# Side-chain swaps in a minibinder against an Oxalobacteraceae glyoxalase superfamily protein

The target was a Glyoxalase/Bleomycin resistance protein/Dioxygenase superfamily protein from Oxalobacteraceae.

Target sequence: MHAWLKPAIPKLASLNIERSVVFFEHLGFERVLVEPTVAMVSRGPVDIHFWLTSDASVPRATGCRVNVDDIEALYQEYLALDVVHPDDLLGDKAWGKREFSILDIDGNVLTFAAAIPAAA

Starting binder sequence: PLRPVSEMSPSEILAELNEALDAGRDAEFEAILALIRDAADEKEERYRRSGEGSDAEALNNLRYARWLRRLYRIFKELLEEERQ

A model of the two together, with the target as the first chain:
């Protein structure tokens, strides 16, 4: 036997920890830990960590990809919240994944991805 | 004069809002919010003029307008909280 890796936990930069946590609560995440300079939120098996920065350029350069079981259902959920990145609506991408993105309140890009279903 | 929102990417719009908010430049921040509202109004008007269809251009105008209005509401509330 050998060790199996578990899903990675993205670390996203935040300009204001509470604002990031509140934004992600609207996306269906729950707060796990909230401190003045760090926080942890989770939704199902997905954990996200935030760390405080005063440099606004950092969140614009950070982000993550998240695998999604039912990307159509998630897309409809986030579309109804008007949080989907207007330049990255749900679509099949040239690299063979079905994806859409959101921008968080500080400019981190989160991309949600799933396999393109095989033709039935 | 302020940059037109129509010439900015979504990431640039968000960056300008955050920068103005952090710096306490309330007049500039309010001006950016007004431009966001005006851009959302224009996108909705384009959607209406196109017959409110489900083609890619119509949906792009509608979704972009709604994203801009959500952004406006979020940041307007943040400004009001800071003033208290």

All structures and effects here were computed, so each verdict came from a prediction rather than an experiment.

## The Asp82 loop and the surface facing binder helix 1

The first candidate changed arginine 70 to asparagine in binder helix 3, and the predicted effect was positive. Arg70 had rested against target Asp82 while hydrogen bonding to the backbone of target Leu81. Asn70 stayed against Asp82 and bonded to that residue's own backbone, suggesting that a short amide suited this loop better. This design became the running best.

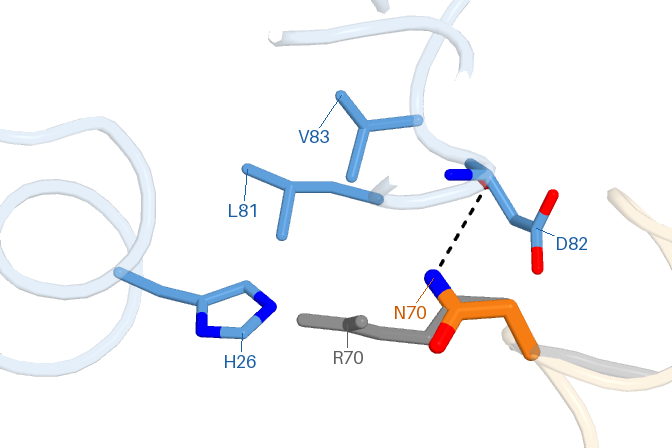
Arginine 70 to asparagine, with the old side chain gray, the new one orange, and target His26, Leu81, Asp82 and Val83 blue. Each close-up shows one of several predicted models, with close polar atoms joined by dashes; some don't hold up in repeat predictions, and the text doesn't count them.

Swapping alanine 15 to valine and asparagine 18 to alanine in helix 1 had a strongly negative predicted effect. Val15 preserved the contact with target Arg60. Ala18, however, only grazed target Leu15 and gave up hydrogen bonds to target Arg19 and the Ile105 backbone. Those losses were the likelier cause, although the swaps were not separated.

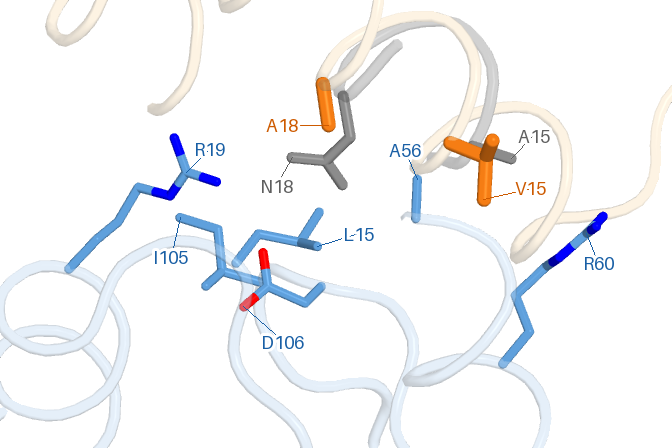
Alanine 15 to valine and asparagine 18 to alanine, with target Leu15, Arg19, Arg60 and Ile105.

For alanine 15 to leucine, the predicted effect was neutral. The longer side chain reached target Ala56 as well as Arg60, and binder Ser11 gained a hydrogen bond to that arginine. Binder Leu14 lost contact with target Ile105, possibly offsetting these gains. Alanine was retained.

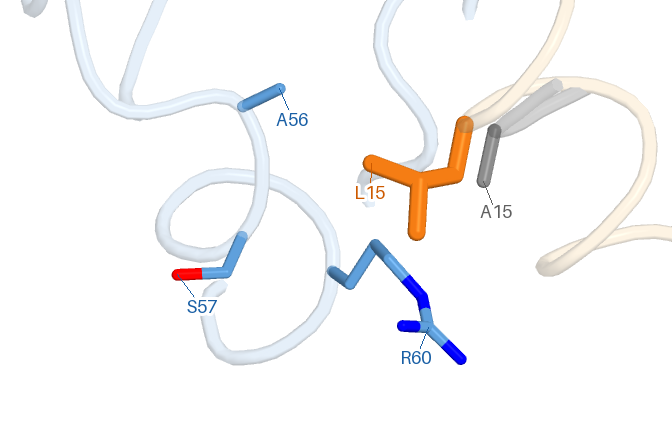
Alanine 15 to leucine, with target Ala56, Ser57 and Arg60.

Changing asparagine 70 to leucine gave a negative predicted effect. Leucine lay against target Asp82 and Val83, but its hydrocarbon side chain could not bond to the backbone, and binder Trp67 lost its own contact with Val83. Since the two side chains are similar in size, polarity appeared to matter here.

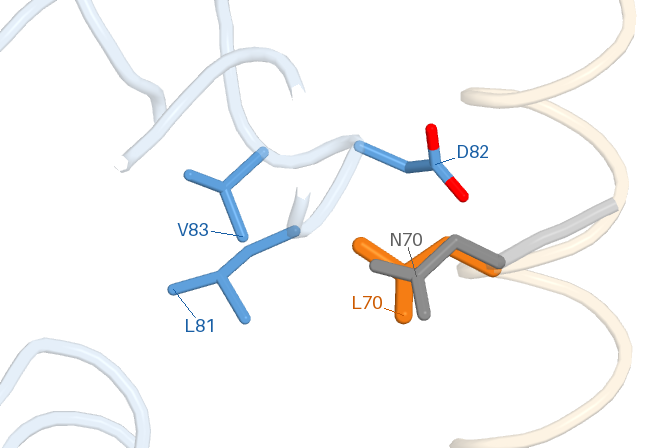
Asparagine 70 to leucine, with target Leu81, Asp82 and Val83.

The next candidate swapped leucine 21 to serine in helix 1, with a negative predicted effect. Leu21 had only brushed target Arg19, and serine made no consistent contact. So small a difference did not explain the result.

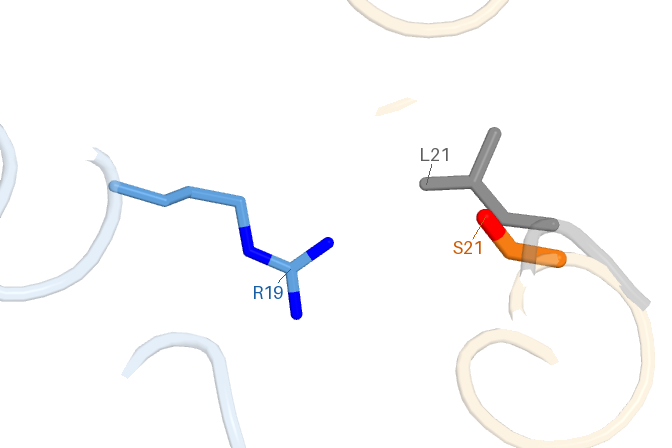
Leucine 21 to serine, with target Arg19.

The predicted effect of leucine 14 to serine, also in helix 1, was strongly negative. Leu14 had packed against target Ile105, whereas serine merely skimmed Leu103, Ile105, Asp106 and Gly107. A small polar side chain probably left this partly hydrophobic stretch of the target poorly covered.

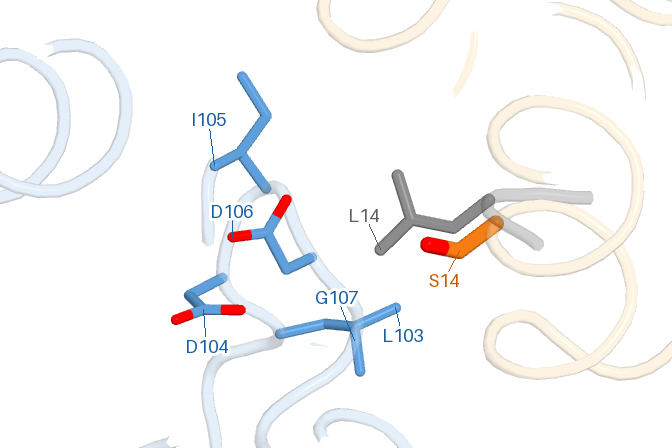
Leucine 14 to serine, with target Leu103 through Gly107.

One candidate combined asparagine 18 to arginine with asparagine 70 to arginine, and its predicted effect was strongly negative. The binder could not be placed reliably on the target, leaving the new contacts unknown. Both asparagines had bonded to the target backbone, an arrangement that long, charged side chains may have disrupted.

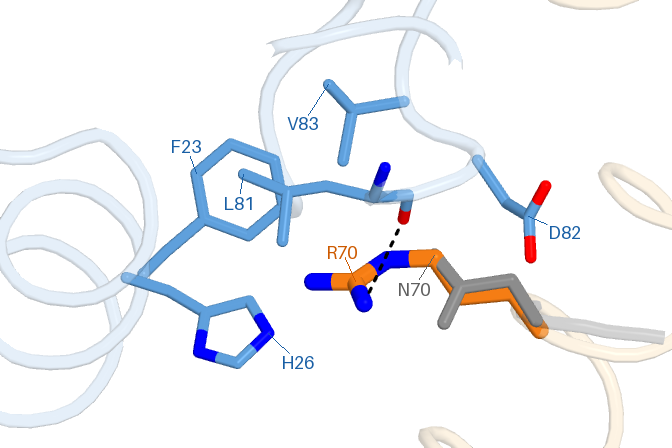
Asparagine 70 to arginine, with target Phe23, His26, Leu81, Asp82 and Val83.

## Binder helix 3 and the sites at target Pro86 and Arg60

Changing phenylalanine 75 to leucine and leucine 78 to tyrosine in helix 3 produced a large negative predicted effect. Phe75 had contacted target Ile105, and Leu78 had leaned on target Arg19. The modelled complex was too uncertain to show whether the missing ring at 75, the added bulk at 78 or both were responsible.

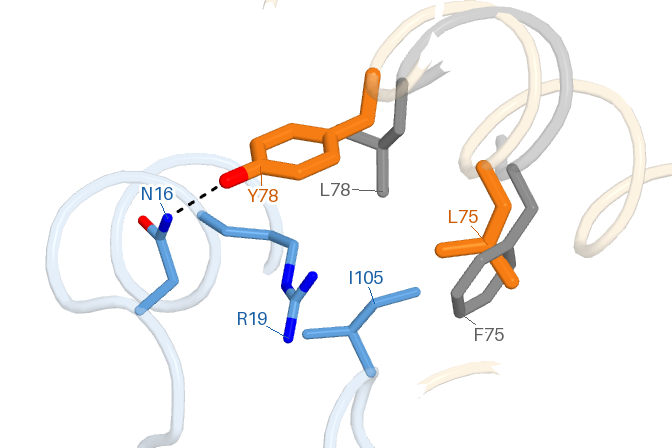
Phenylalanine 75 to leucine and leucine 78 to tyrosine, with target Asn16, Arg19 and Ile105.

With proline 10 to tyrosine in helix 1 and arginine 63 to alanine in helix 3, the predicted effect was sharply negative. Pro10 had nestled against target His85, Pro86 and Asp87, and Arg63 against target Leu79. Enlarging one residue and shortening the other may have disturbed both sites, but no dependable binding arrangement emerged to confirm this.

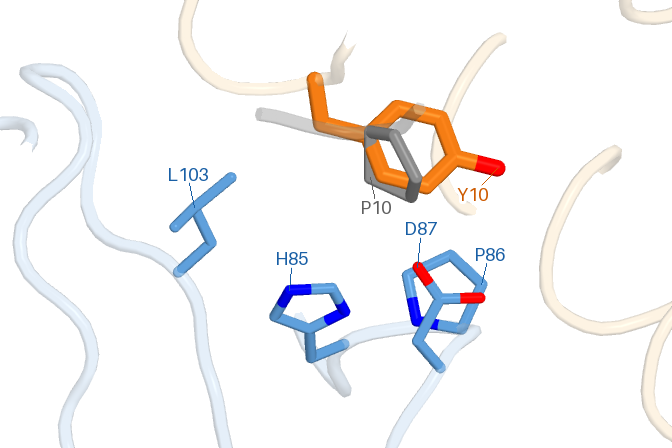
Proline 10 to tyrosine, with target His85, Pro86, Asp87 and Leu103.

Swapping arginine 63 to glutamine and isoleucine 74 to leucine in helix 3 had essentially no predicted effect. Gln63 still met target Leu79, and Leu74 still met target Phe23. These contacts apparently tolerated a lost charge and a shifted branch point, but neither swap was kept.

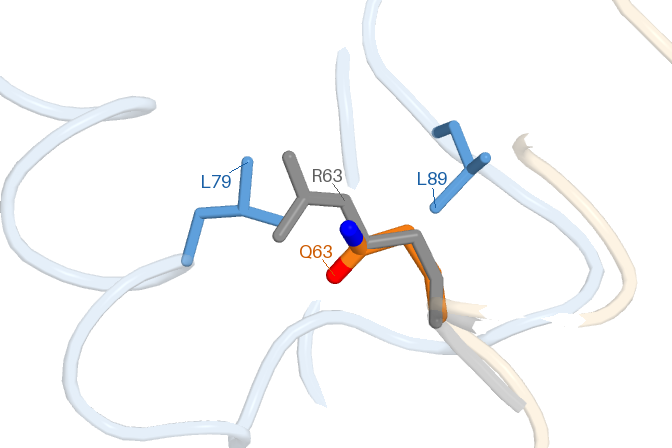
Arginine 63 to glutamine, with target Leu79 and Leu89.

On its own, proline 10 to tryptophan had a negative predicted effect. Proline's close fit against the target's Pro86 loop gave way to glancing contacts with His85, Asp87 and Leu103. Binder Ser11 gained contacts with target Arg60 and Gly107, including a hydrogen bond to the glycine backbone, while binder Leu14 and Ala15 lost their packing. The bulky ring may have shifted helix 1.

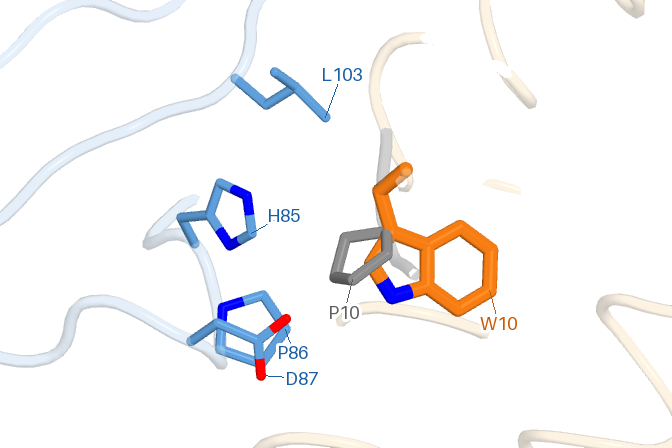
Proline 10 to tryptophan, with target His85, Pro86, Asp87 and Leu103.

Alanine 15 to glutamate was neutral in its predicted effect. Where alanine had simply touched target Arg60, glutamate formed a salt bridge with it and reached Ala56 and Ser57. Binder Trp67 picked up target Leu103, while binder Leu14 lost target Ile105. The charge pair brought no evident net benefit, perhaps because both partners had to shed water.

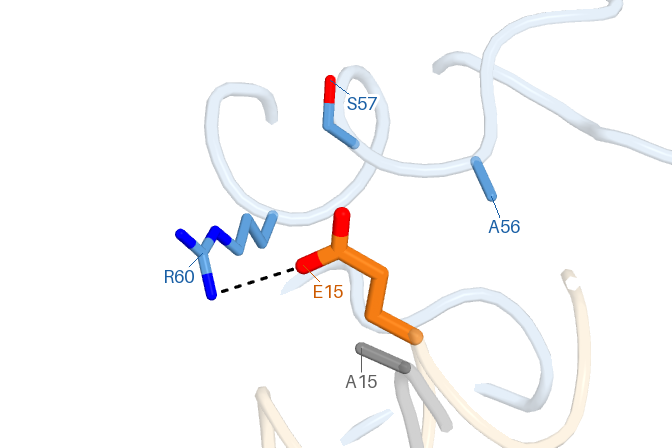
Alanine 15 to glutamate, with target Ala56, Ser57 and Arg60.

Pairing alanine 31 to glutamate in helix 2 with asparagine 70 to arginine gave a negative predicted effect. Position 31 had no stable target contact in either form. Arg70 again bonded to the backbone of target Leu81 instead of Asp82, so undoing the first candidate's swap plausibly explained the decline.

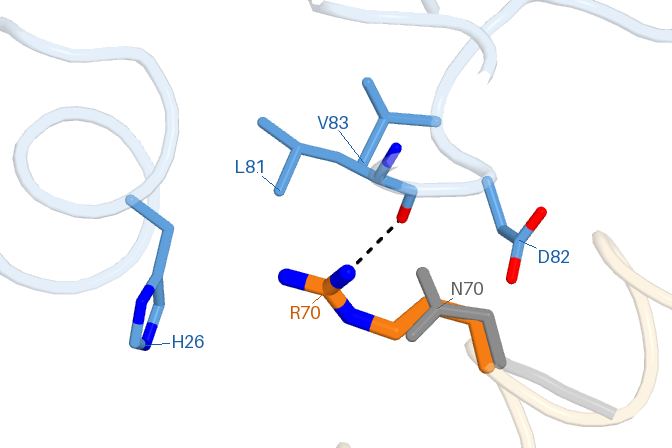
Asparagine 70 to arginine, with target His26, Leu81, Asp82 and Val83.

When arginine 66 to lysine accompanied asparagine 70 to histidine in helix 3, the predicted effect was negative. Lys66 kept arginine's contact with target Asp82. His70 sat against target Asp82 and Val83 without the backbone hydrogen bond, as leucine had. That resemblance pointed to position 70, without excluding a cost from lysine.

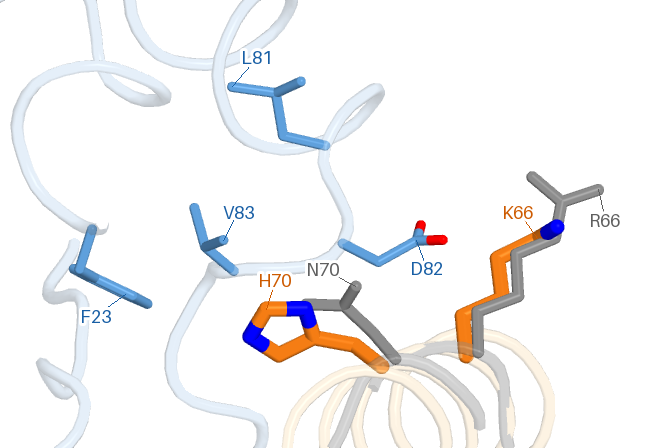
Arginine 66 to lysine and asparagine 70 to histidine, with target Phe23, Leu81, Asp82 and Val83.

A swap of alanine 15 to lysine had no appreciable predicted effect. Lysine lay against target Ser57 and Arg60, bringing like charges together, and binder Leu14 lost target Ile105. Gains elsewhere may have compensated: binder Ser11 hydrogen bonded to target Arg60, and binder Glu19 and Trp67 reached target Ala56 and Leu103, respectively.

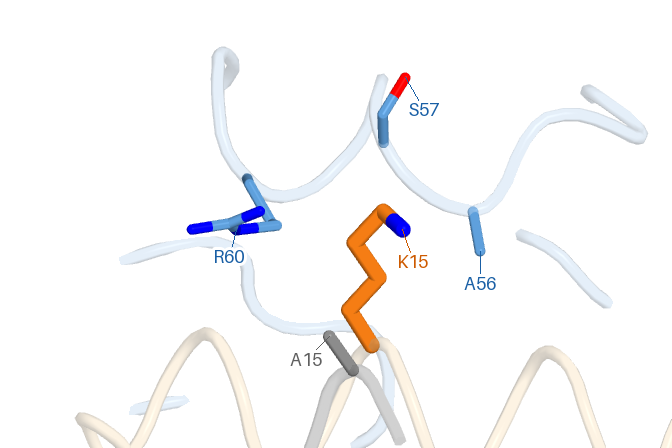
Alanine 15 to lysine, with target Ala56, Ser57 and Arg60.

## The target patches around Leu89 and Ala56

Changing asparagine 60 to arginine and arginine 63 to tyrosine in binder helix 3 yielded a positive predicted effect. Asn60 had scarcely reached target Pro86 and Leu89, whereas the new arginine formed a salt bridge with target Asp87. Tyr63 kept the contact with target Leu79 and added Leu89. Charge pairing, aromatic packing against leucines or both could have helped. The swaps joined Asn70 in the running best.

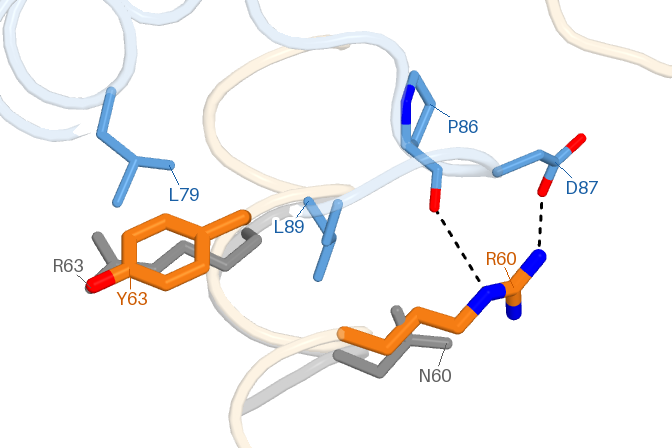
Asparagine 60 to arginine and arginine 63 to tyrosine, with target Leu79, Pro86, Asp87 and Leu89.

For leucine 59 to glutamine in helix 3, the predicted effect was neutral. Both side chains made only marginal contact with target Leu89, consistent with a peripheral position where polarity mattered little. Leucine stayed.

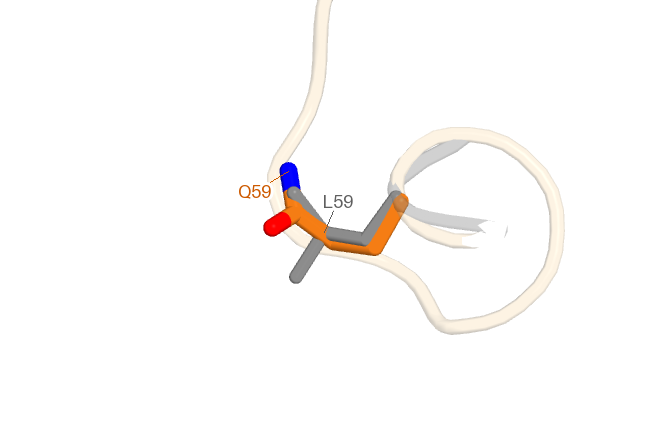
Leucine 59 to glutamine, with no target residue near enough to be drawn.

Together, tyrosine 63 to arginine and asparagine 70 to glycine had a strongly negative predicted effect. Arg63 maintained contact with target Leu79 and Leu89, but Gly70 hardly reached target Asp82 and lost the bond to its backbone. A new salt bridge from binder Arg73 to that aspartate did not rescue the candidate. Glycine may also have loosened the helix, though neither swap's share could be isolated.

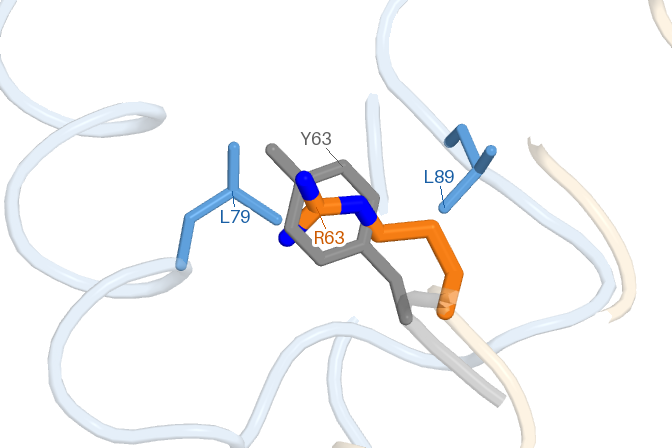
Tyrosine 63 to arginine, with target Leu79 and Leu89.

Alanine 15 to leucine with glutamate 19 to alanine, both in helix 1, gave a neutral predicted effect. The leucine added target Ala56 and Ser57 to the existing Arg60 contact, and Ala19 brushed Ala56 where glutamate had made no lasting contact. Binder Ser11 bonded to target Arg60, binder Leu14 traded target Ile105 for Leu103, and binder Ile74 met Ile105. The rearrangement offered no apparent advantage and was not carried forward.

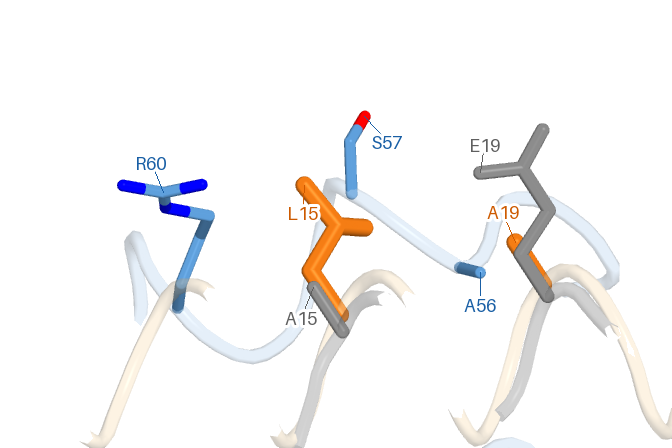
Alanine 15 to leucine and glutamate 19 to alanine, with target Ala56, Ser57 and Arg60.

## The whole interface

The best design overall carried asparagine 60 to arginine, arginine 63 to tyrosine and arginine 70 to asparagine. Relative to the start, the predicted effect was strongly positive, and the interface was modelled with confidence.

Final binder sequence: PLRPVSEMSPSEILAELNEALDAGRDAEFEAILALIRDAADEKEERYRRSGEGSDAEALRNLYYARWLRNLYRIFKELLEEERQ

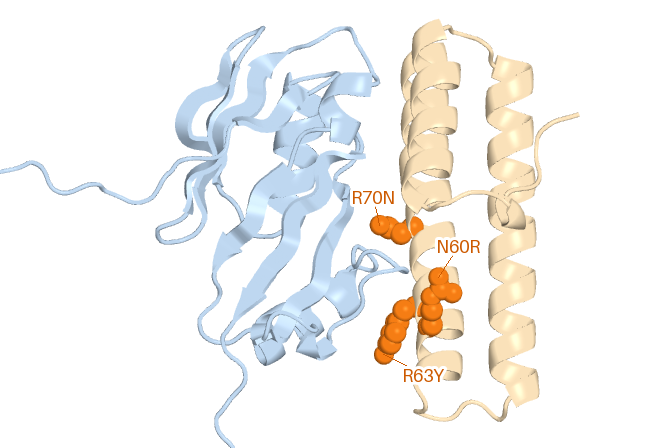
The final complex, with the target pale blue, the binder pale orange and side chains that differ from the start shown as orange spheres.

The predictions favored a helix 3 matched to the target stretch from Leu79 to Leu89. This meant a short amide at binder position 70 to bond with the Asp82 backbone and, tested as a pair, a positive charge at 60 facing Asp87 and an aromatic ring at 63 against Leu79 and Leu89. Binder Tyr64, Arg66 and Trp67 also packed along this stretch, although the two aromatics were never varied. Farther along, the predictions favored keeping the hydrophobic binder pair Phe75 and Leu78 against target Ile105 and Arg19.

On helix 1, they favored compact Pro10 against the target's Pro86 loop, hydrophobic Leu14 near target Ile105 and, for less clear reasons, Leu21. Paired swaps also supported keeping binder Asn18 for its hydrogen bond to the Ile105 backbone. Binder position 15 accepted leucine or either charge without benefit, and position 59 tolerated glutamine.

The predictions argued against large aromatics at binder position 10, serine at 14 or 21, and replacing the asparagines at 18 and 70. Across these candidates, they favored preserving close packing and hydrogen bonds to the target backbone over adding contacts around target Arg60.